Minibinder edits against an alphaproteobacterial molybdopterin-dependent oxidoreductase

The target is a molybdopterin-dependent oxidoreductase from Alphaproteobacteria, possibly a single domain of it.

Target sequence: MRRLMQAAALLTLLGAAPSLAQDISVSGQVERPSTLSVDALRALPAVTLDVAHLTSRGMQRATYTGAQLWAVVGAAGLVEPTGRERLQRVVMAQGRDGYAVALAIGELHPDFAGKQVLVAYAQDGQALPALRLIVPGDLHAGRNVRDLVSIEVR

Starting binder sequence: GQDVEIGGVPARLDIDYEGGYPVMTYTFEKNGNDVIMILELDPKTFDQDDIKEATIIVDGEEYIFEDVDYDEVLEFVRSLR

Here is the predicted structure of the unmutated complex.
């Protein structure tokens, strides 16, 4: 049987539920694979960015605070092969629900595109209930990842 | 398929790319209901929060949502008995 249901108008209050610190795994081509707590992420240099993305519902804006993904990978000790092989590396970011995106090292690396991709723990001055990957500068938000749990360097 | 968690519930995820877009199919149990949740992302944005069509099948009954965001879909799932 099929039913067509309009989306209910839902007031979603993402209240501050008490949560254990969300850990993020860092794995793959790194010297020190590990699981980082939110406290460990907060110990990395904090970056705050105003971000805007065009959605089907119009332009959406928010301010995010987090650690740069470059710094997260760097803290784990990115395995740097000689020469140009480091530019062949890809960072795979995956959320708890399986949504995943890829970022080339050259997008992140400060000597190249240097895009300030964040592992964000706060939005608009409020702590996030779960980590989020924020990719600034894209027109659309398809490379943002909610409930981020995994970073794998390939 | 892979084992994932959606809305705090363990689920199986299968991703299909036949139409040139990812269609994410989650299969799980919630409060004794067998749930299949099929999310087609907006093909213009590929934004996880921008769902063109969600088909949610609860014990064989189909519910279809159009032009919704991820949180709206999750709230429907949370409302299952």
């Amino acid at each position: 049987m099929r039913r067509l249901m309009q989306a209910a108008a839902l007031l979603t209050l993402l209240g501050a539920a008490p949560s254990l610190a969300q850990d993020i795994s860092v794995s793959g081509q790194v010297e020190r694979p590990s699981t980082l707590s939110v406290d460990a992420l907060r110990a990395l240099p904090a970056v705050t960015l105003d971000v805007a993305h065009l959605t089907s519902r119009g332009m959406q804006r928010a301010t995010y605070t987090g650690a740069q993904l470059w710094a997260v990978v760097g803290a784990a000790g990115l395995v740097e092969p000689t020469g140009r092989e480091r530019l062949q590396r890809v960072v795979m970011a995956q959320g708890r629900d399986g949504y995943a995106v890829a970022l080339a090292i050259g997008e992140l690396h400060p000597d190249f595109a240097g895009k300030q991709v964040l592992v964000a723990y706060a939005q608009d001055g409020q702590a996030l209930p779960a980590l989020r990957l924020i990719v600034p500068g894209d027109l659309h938000a398809g490379r943002n990842v909610r409930d981020l749990v995994s970073i794998e360097v390939r | 398929g892979q084992d994932v968690e959606i809305g705090g519930v363990p689920a199986r995820l299968d991703i299909d790319y036949e139409g040139g877009y990812p269609v994410m199919t989650y299969t799980f149990e919630k409060n004794g209901n067998d749930v299949i949740m099929i999310l087609e992302l907006d093909p213009k944005t590929f934004d996880q929060d921008d769902i063109k069509e969600a088909t949610i099948i609860v014990d064989g009954e189909e519910y279809i949502f159009e032009d919704v965001d991820y949180d709206e879909v999750l709230e429907f799932v949370r409302s299952l008995r």

All structures and binding changes here are computed predictions, not measurements.

Our read on the binder edit Asp50→Val is a gain in predicted affinity over the starting design. Asp50, on strand 5, hydrogen-bonds to target Ser56, whereas valine rests against neighboring Arg57. Binder Asp47 loses contact with target Ala141, and binder Glu72 loses its salt bridge to Arg57. A small nonpolar group may suit arginine's aliphatic stem and cost less to bury than a carboxylate. This variant becomes the template, the best design so far, on which further edits are made.

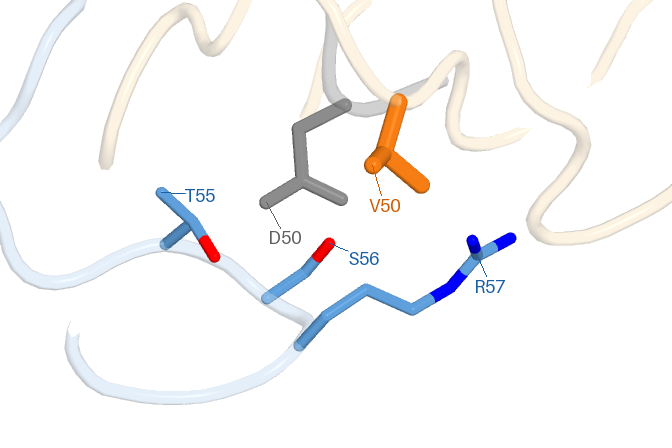
Asp50→Val beside target Thr55, Ser56 and Arg57, with the old side chain gray, the new one orange and target residues blue. In every panel, a dashed line is a polar contact in that particular model; the discussion ignores those that don't recur across predictions.

The model estimates that Leu13→Phe leaves binding about the same. Both side chains lie against target Gly98 from strand 2, so the ring finds no new partner. The template keeps leucine.

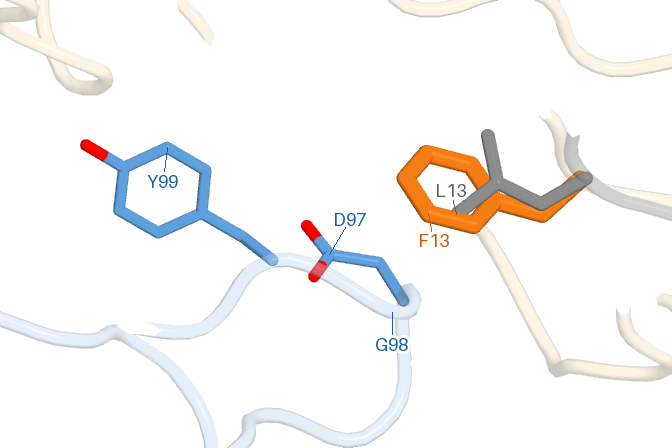
Leu13→Phe near target Asp97, Gly98 and Tyr99.

Glu5→Gly with Asp47→Ser is predicted to be strongly detrimental. Glycine keeps strand 1's backbone hydrogen bonds to target Arg96 and Asp97, but gives up glutamate's packing and salt bridge with Arg96. Loop residue 47 goes from grazing target Thr55 to touching Ala141, and binder Ile6 leaves target Asp97. A stripped, more flexible strand is a plausible cause, though the serine may contribute.

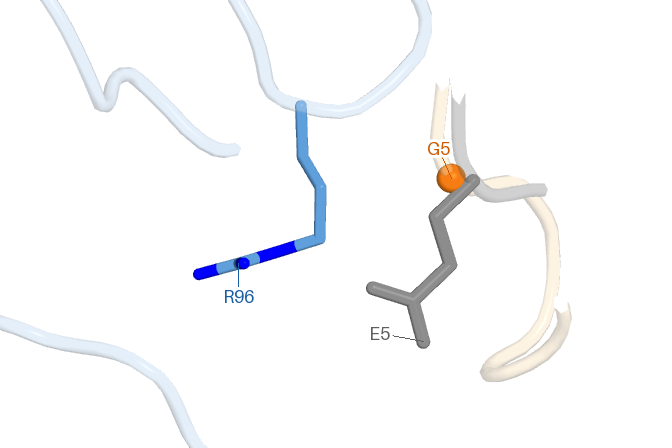
Glu5→Gly beside target Arg96.

Placed in the template, Glu5→Tyr with Lys44→Gln seems unfavorable to modelled binding. Tyrosine keeps the backbone bonds and the packing on target Arg96, without the salt bridge. Loop residue 44 only brushes target His140 in either form. Binder Gln2 and Ile6 lose their contacts with target Gln94 and Asp97, respectively, hinting that strand 1 sits less well, but neither edit can be singled out.

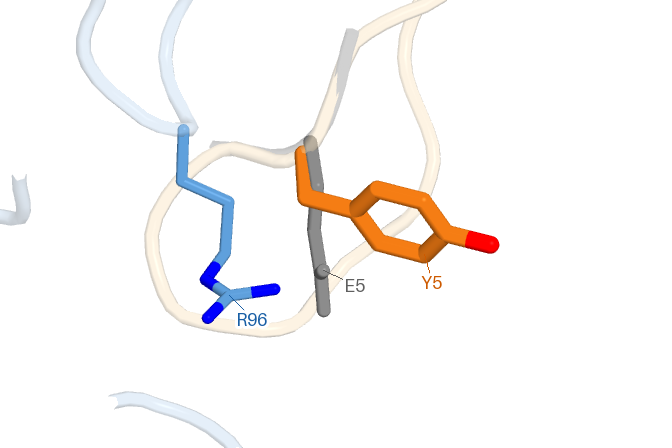
Glu5→Tyr beside target Arg96.

Our read on Met24→Ile with Leu41→Ile is a large loss in predicted affinity. Met24 on strand 3 and Leu41 in a loop both lean on target Tyr99, and neither isoleucine holds a steady contact. Binder Gln48 also rearranges, losing its hydrogen bond to target Asp97. Isoleucine is still hydrophobic but branches close to the backbone, so shape and reach probably matter around this ring.

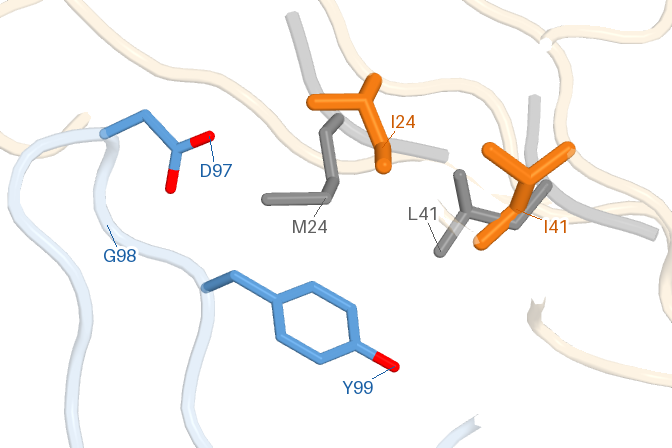
Met24→Ile and Leu41→Ile near target Asp97, Gly98 and Tyr99.

The model estimates that Gln2→Leu makes no real difference to binding. The hydrogen bond from strand 1 to target Gln94 gives way to glancing contact with Gln94 and Gly98, and binder Glu5 and Ile6 lose their links to target Asp97. These interactions appear dispensable, and the template stays as it is.

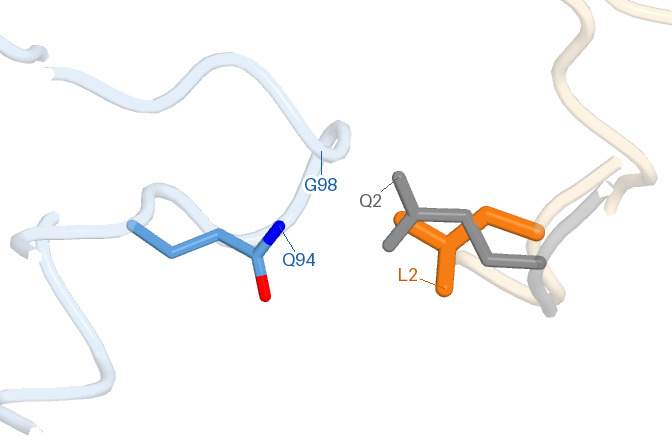
Gln2→Leu near target Gln94 and Gly98.

For predicted binding, Gln2→Val with Asp71→Met is detrimental. Neither new residue holds the target, so Gln2's bond to target Gln94 and the salt bridge from Asp71, on the helix, to target Arg146 disappear. Binder Gln48 and Tyr70 also stop hydrogen-bonding to target Asp97. Since leucine is tolerated at position 2, the lost charge is the likelier cause, although valine is not tested alone.

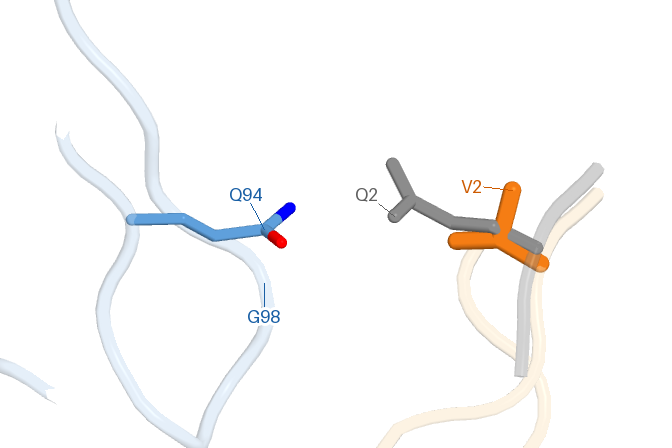
Gln2→Val near target Gln94 and Gly98.

Glu62→Thr appears to weaken modelled binding. In the template, Glu62 on strand 6 makes backbone bonds to target Met1 and Arg3 and a salt bridge with Arg2. Threonine keeps none of these, and binder Ile6 leaves target Asp97. The lost charge may matter, but chain ends are often mobile and these contacts are absent from the starting model, so that explanation is tentative.

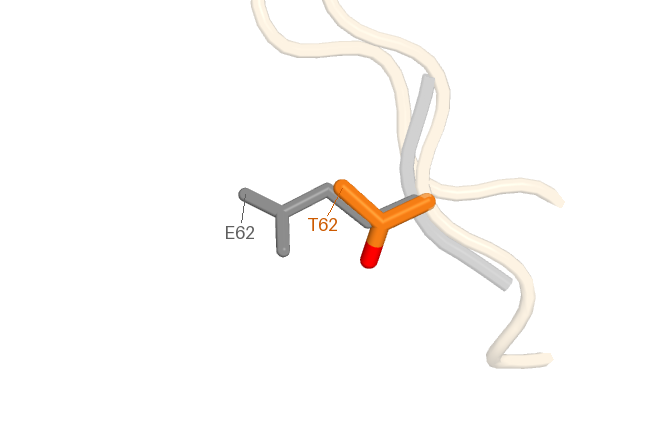
Glu62→Thr, with the old binder laid onto the new pose and no target residue close enough to draw.

Our read on Glu5→Gln with Gln48→Arg is a gain in predicted affinity. In the loop, Arg48 replaces a hydrogen bond to target Asp97 with a salt bridge and still lies against Tyr99 and Arg146. Gln5 keeps its packing and backbone bonding with target Arg96, but loses the salt bridge and the backbone bond to Asp97. More of the binder loop engages: Asp42 touches target Ser56, Asp47 hydrogen-bonds to it, and Lys44's backbone bonds to target His140. The new charge pair is an appealing explanation, though the edits are not separated. Both enter the template.

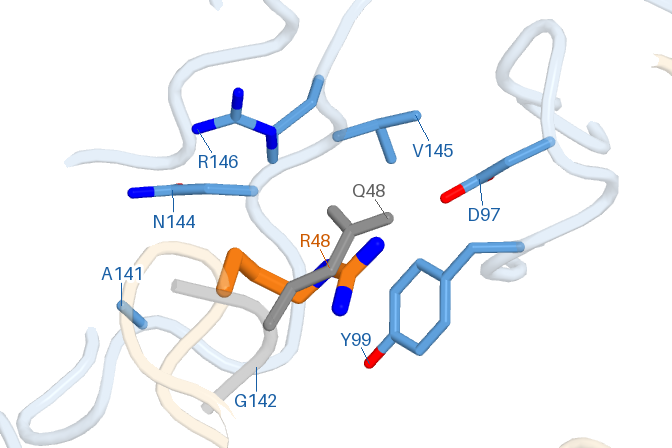
Gln48→Arg among target Asp97, Tyr99, Asn144 and Arg146.

The model estimates that Asp47→Gly with Leu74→Met greatly diminishes binding, and it cannot place the binder reliably. In the template, Asp47 hydrogen-bonds to both the backbone and side chain of target Ser56, while Leu74 on the helix only skims target Arg146. Glycine cannot make those side-chain bonds and may loosen the loop, though methionine could also disturb the helix.

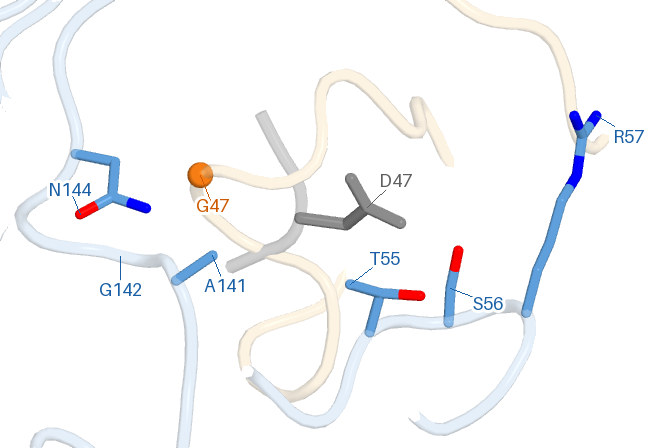
Asp47→Gly near target Thr55, Ser56 and Arg57, with the variant laid onto the template's pose.

For predicted binding, Arg48→Lys with Tyr70→Ser is severely detrimental, leaving no dependable docked structure. Arg48 and the helix residue Tyr70 both bond to target Asp97 and rest against Arg146. Lysine keeps the charge but lacks arginine's flat, multiply bonding head, and serine has neither tyrosine's ring nor its reach. Either change could undo this cluster.

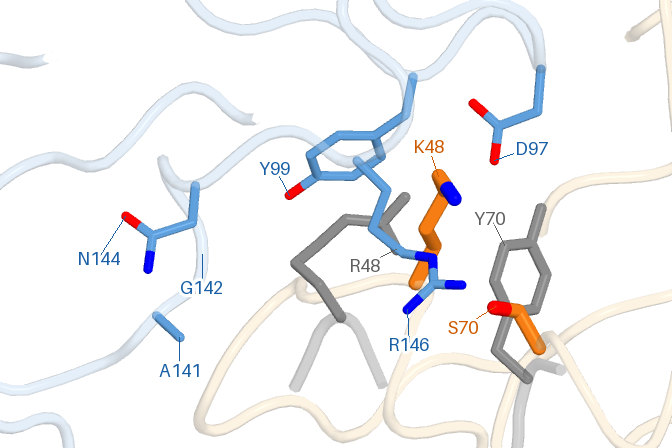
Arg48→Lys and Tyr70→Ser near target Asp97, Tyr99 and Arg146, with the variant laid onto the template's pose.

Leu13→Phe, now placed in the template carrying Gln5 and Arg48, seems inconsequential for modelled binding. The ring again covers target Gly98 as leucine does, and the edit is not kept.

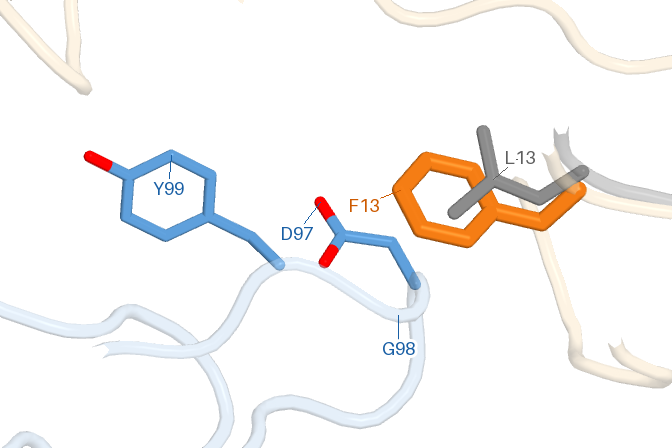
Leu13→Phe beside target Gly98, with Asp97 and Tyr99 on either side.

Our read on Phe46→Leu with Val50→Arg is a loss in predicted affinity. Phe46 in the loop rests on target Gly142, while leucine makes only faint contact there and with Tyr99. Arg50 still touches target Arg57 but brings a like charge close to it, and binder Asp67 loses its backbone bond to Arg57. Repulsion and looser packing may both contribute.

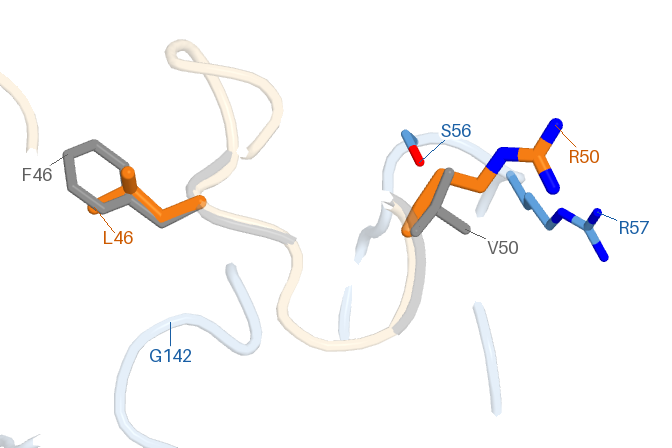
Val50→Arg and Phe46→Leu near target Ser56, Arg57 and Gly142, with the old binder laid onto the new pose.

The model estimates that Val4→Met sharply reduces binding. Valine on strand 1 fits against target Asp97 and Gly98. Methionine keeps only Gly98, and binder Leu41 comes off target Tyr99. A compact, strand-favoring residue seems to fit better here than a long flexible one, although the contact changes are modest for so large a drop.

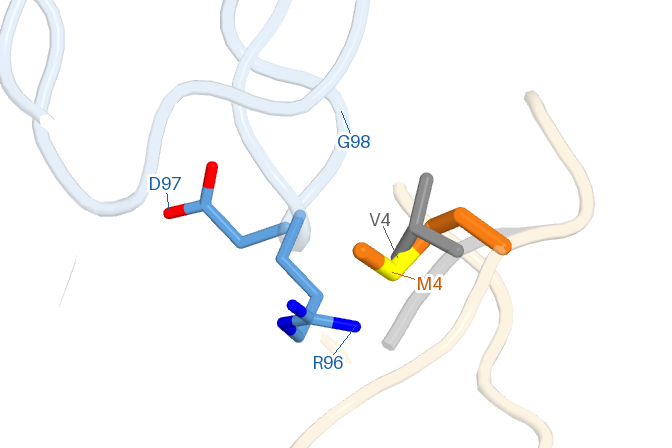
Val4→Met near target Arg96, Asp97 and Gly98, with the old binder laid onto the new pose.

For predicted binding, Met24→Glu with Asp47→Asn is highly detrimental, and the binder's position becomes uncertain. Glutamate puts a charge where methionine lies against target Tyr99, which is probably costly to bury. Asparagine could in principle still hydrogen-bond to target Ser56, but it lacks aspartate's charge. Their separate effects are unknown.

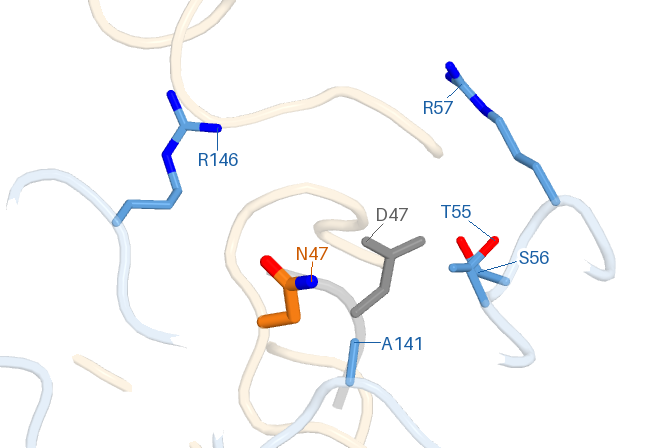
Asp47→Asn near target Thr55, Ser56 and Arg57, with the variant laid onto the template's pose.

Arg48→Ile appears very unfavorable to modelled binding, with no convincing complex emerging. Isoleucine cannot pair with target Asp97 and is probably too short to span Tyr99 and Arg146. As a lone edit, it shows how much the prediction depends on position 48, where both glutamine and arginine offer Asp97 a polar partner.

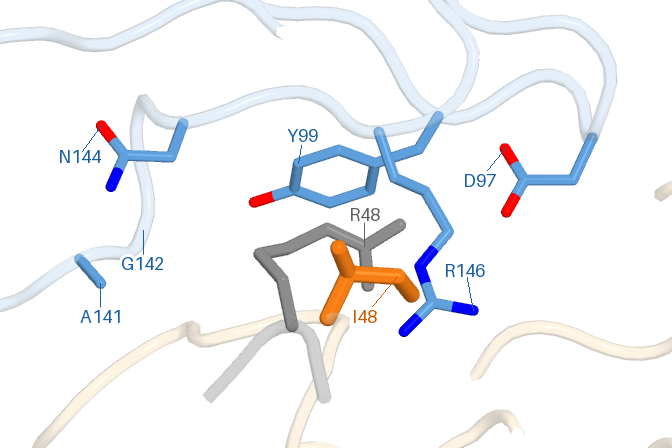
Arg48→Ile among target Asp97, Tyr99 and Arg146.

Our read on Leu13→Phe with Asp42→Tyr is a gain in predicted affinity. Phe13 stays on target Gly98, and Tyr42 in the loop presents a broader surface than aspartate to target Ser56. Binder Ile15 meets target Tyr99 as Leu41 leaves it, and binder Asp67 gains a salt bridge to target Arg57. Phe13 alone is neutral in this template, which points to Tyr42, either by itself or together with Phe13. Both enter the template.

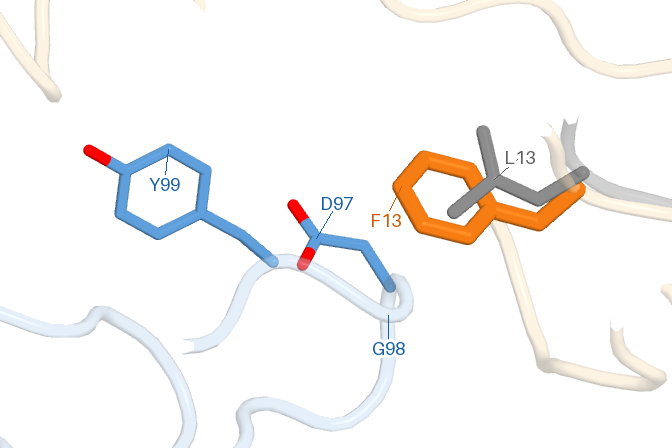
Leu13→Phe near target Asp97, Gly98 and Tyr99.

The model estimates that Gln2→Ile with Asp49→Pro greatly diminishes binding, and it settles on no trustworthy placement. Gln2's bond to target Gln94 has already seemed expendable, whereas Asp49 forms salt bridges with target Arg132 and Arg146. Proline removes that charge and constrains the loop beside Arg48, making it the likelier cause, though the edits are not separated.

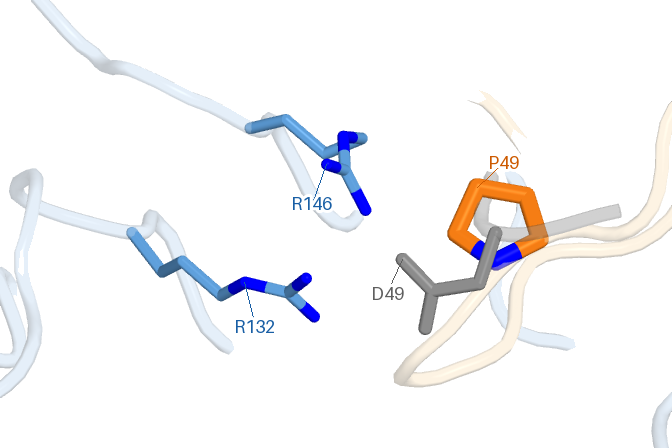
Asp49→Pro near target Arg132 and Arg146, with the variant laid onto the template's pose.

The best design overall carries Glu5→Gln, Leu13→Phe, Asp42→Tyr, Gln48→Arg and Asp50→Val. It is predicted to bind far better than the starting design, with a confidently modelled interface.

Final binder sequence: GQDVQIGGVPARFDIDYEGGYPVMTYTFEKNGNDVIMILELYPKTFDRDVIKEATIIVDGEEYIFEDVDYDEVLEFVRSLR

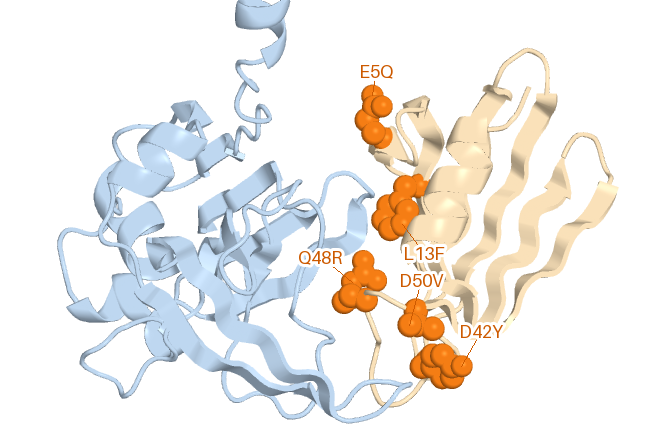
The final complex, with the target pale blue, the binder pale orange and side chains that differ from the start as orange spheres.

The predictions favor a binder that surrounds target Asp97, with arginine at binder position 48 for a salt bridge, tyrosines at 26 and 70 for hydrogen bonds, and a compact valine at 4. Alongside, binder Gln5 pairs with the backbone of target Arg96. The target's Gly98 and Tyr99 suit hydrophobic cover from binder Phe13, Ile15 and Met24, and its Gly142 from binder Phe46. Binder positions 2 and 13 tolerate some substitution.

The target's basic patches favor acids: binder Asp49 for target Arg132 and Arg146, Asp71 for Arg146, and Asp67 and Asp69 for Arg57. Near target Ser56 and Arg57, the favored combination is Asp47 for hydrogen bonds with Tyr42 and Val50 for packing.

The clearest edits to avoid, each tested alone, are isoleucine at binder position 48, methionine at 4 and threonine at 62. With less certainty, because the evidence comes from paired edits, the predictions also disfavor glycine at 5, replacing Met24 or Tyr70, removing the acids at 47, 49 or 71, and placing a positive charge beside target Arg57.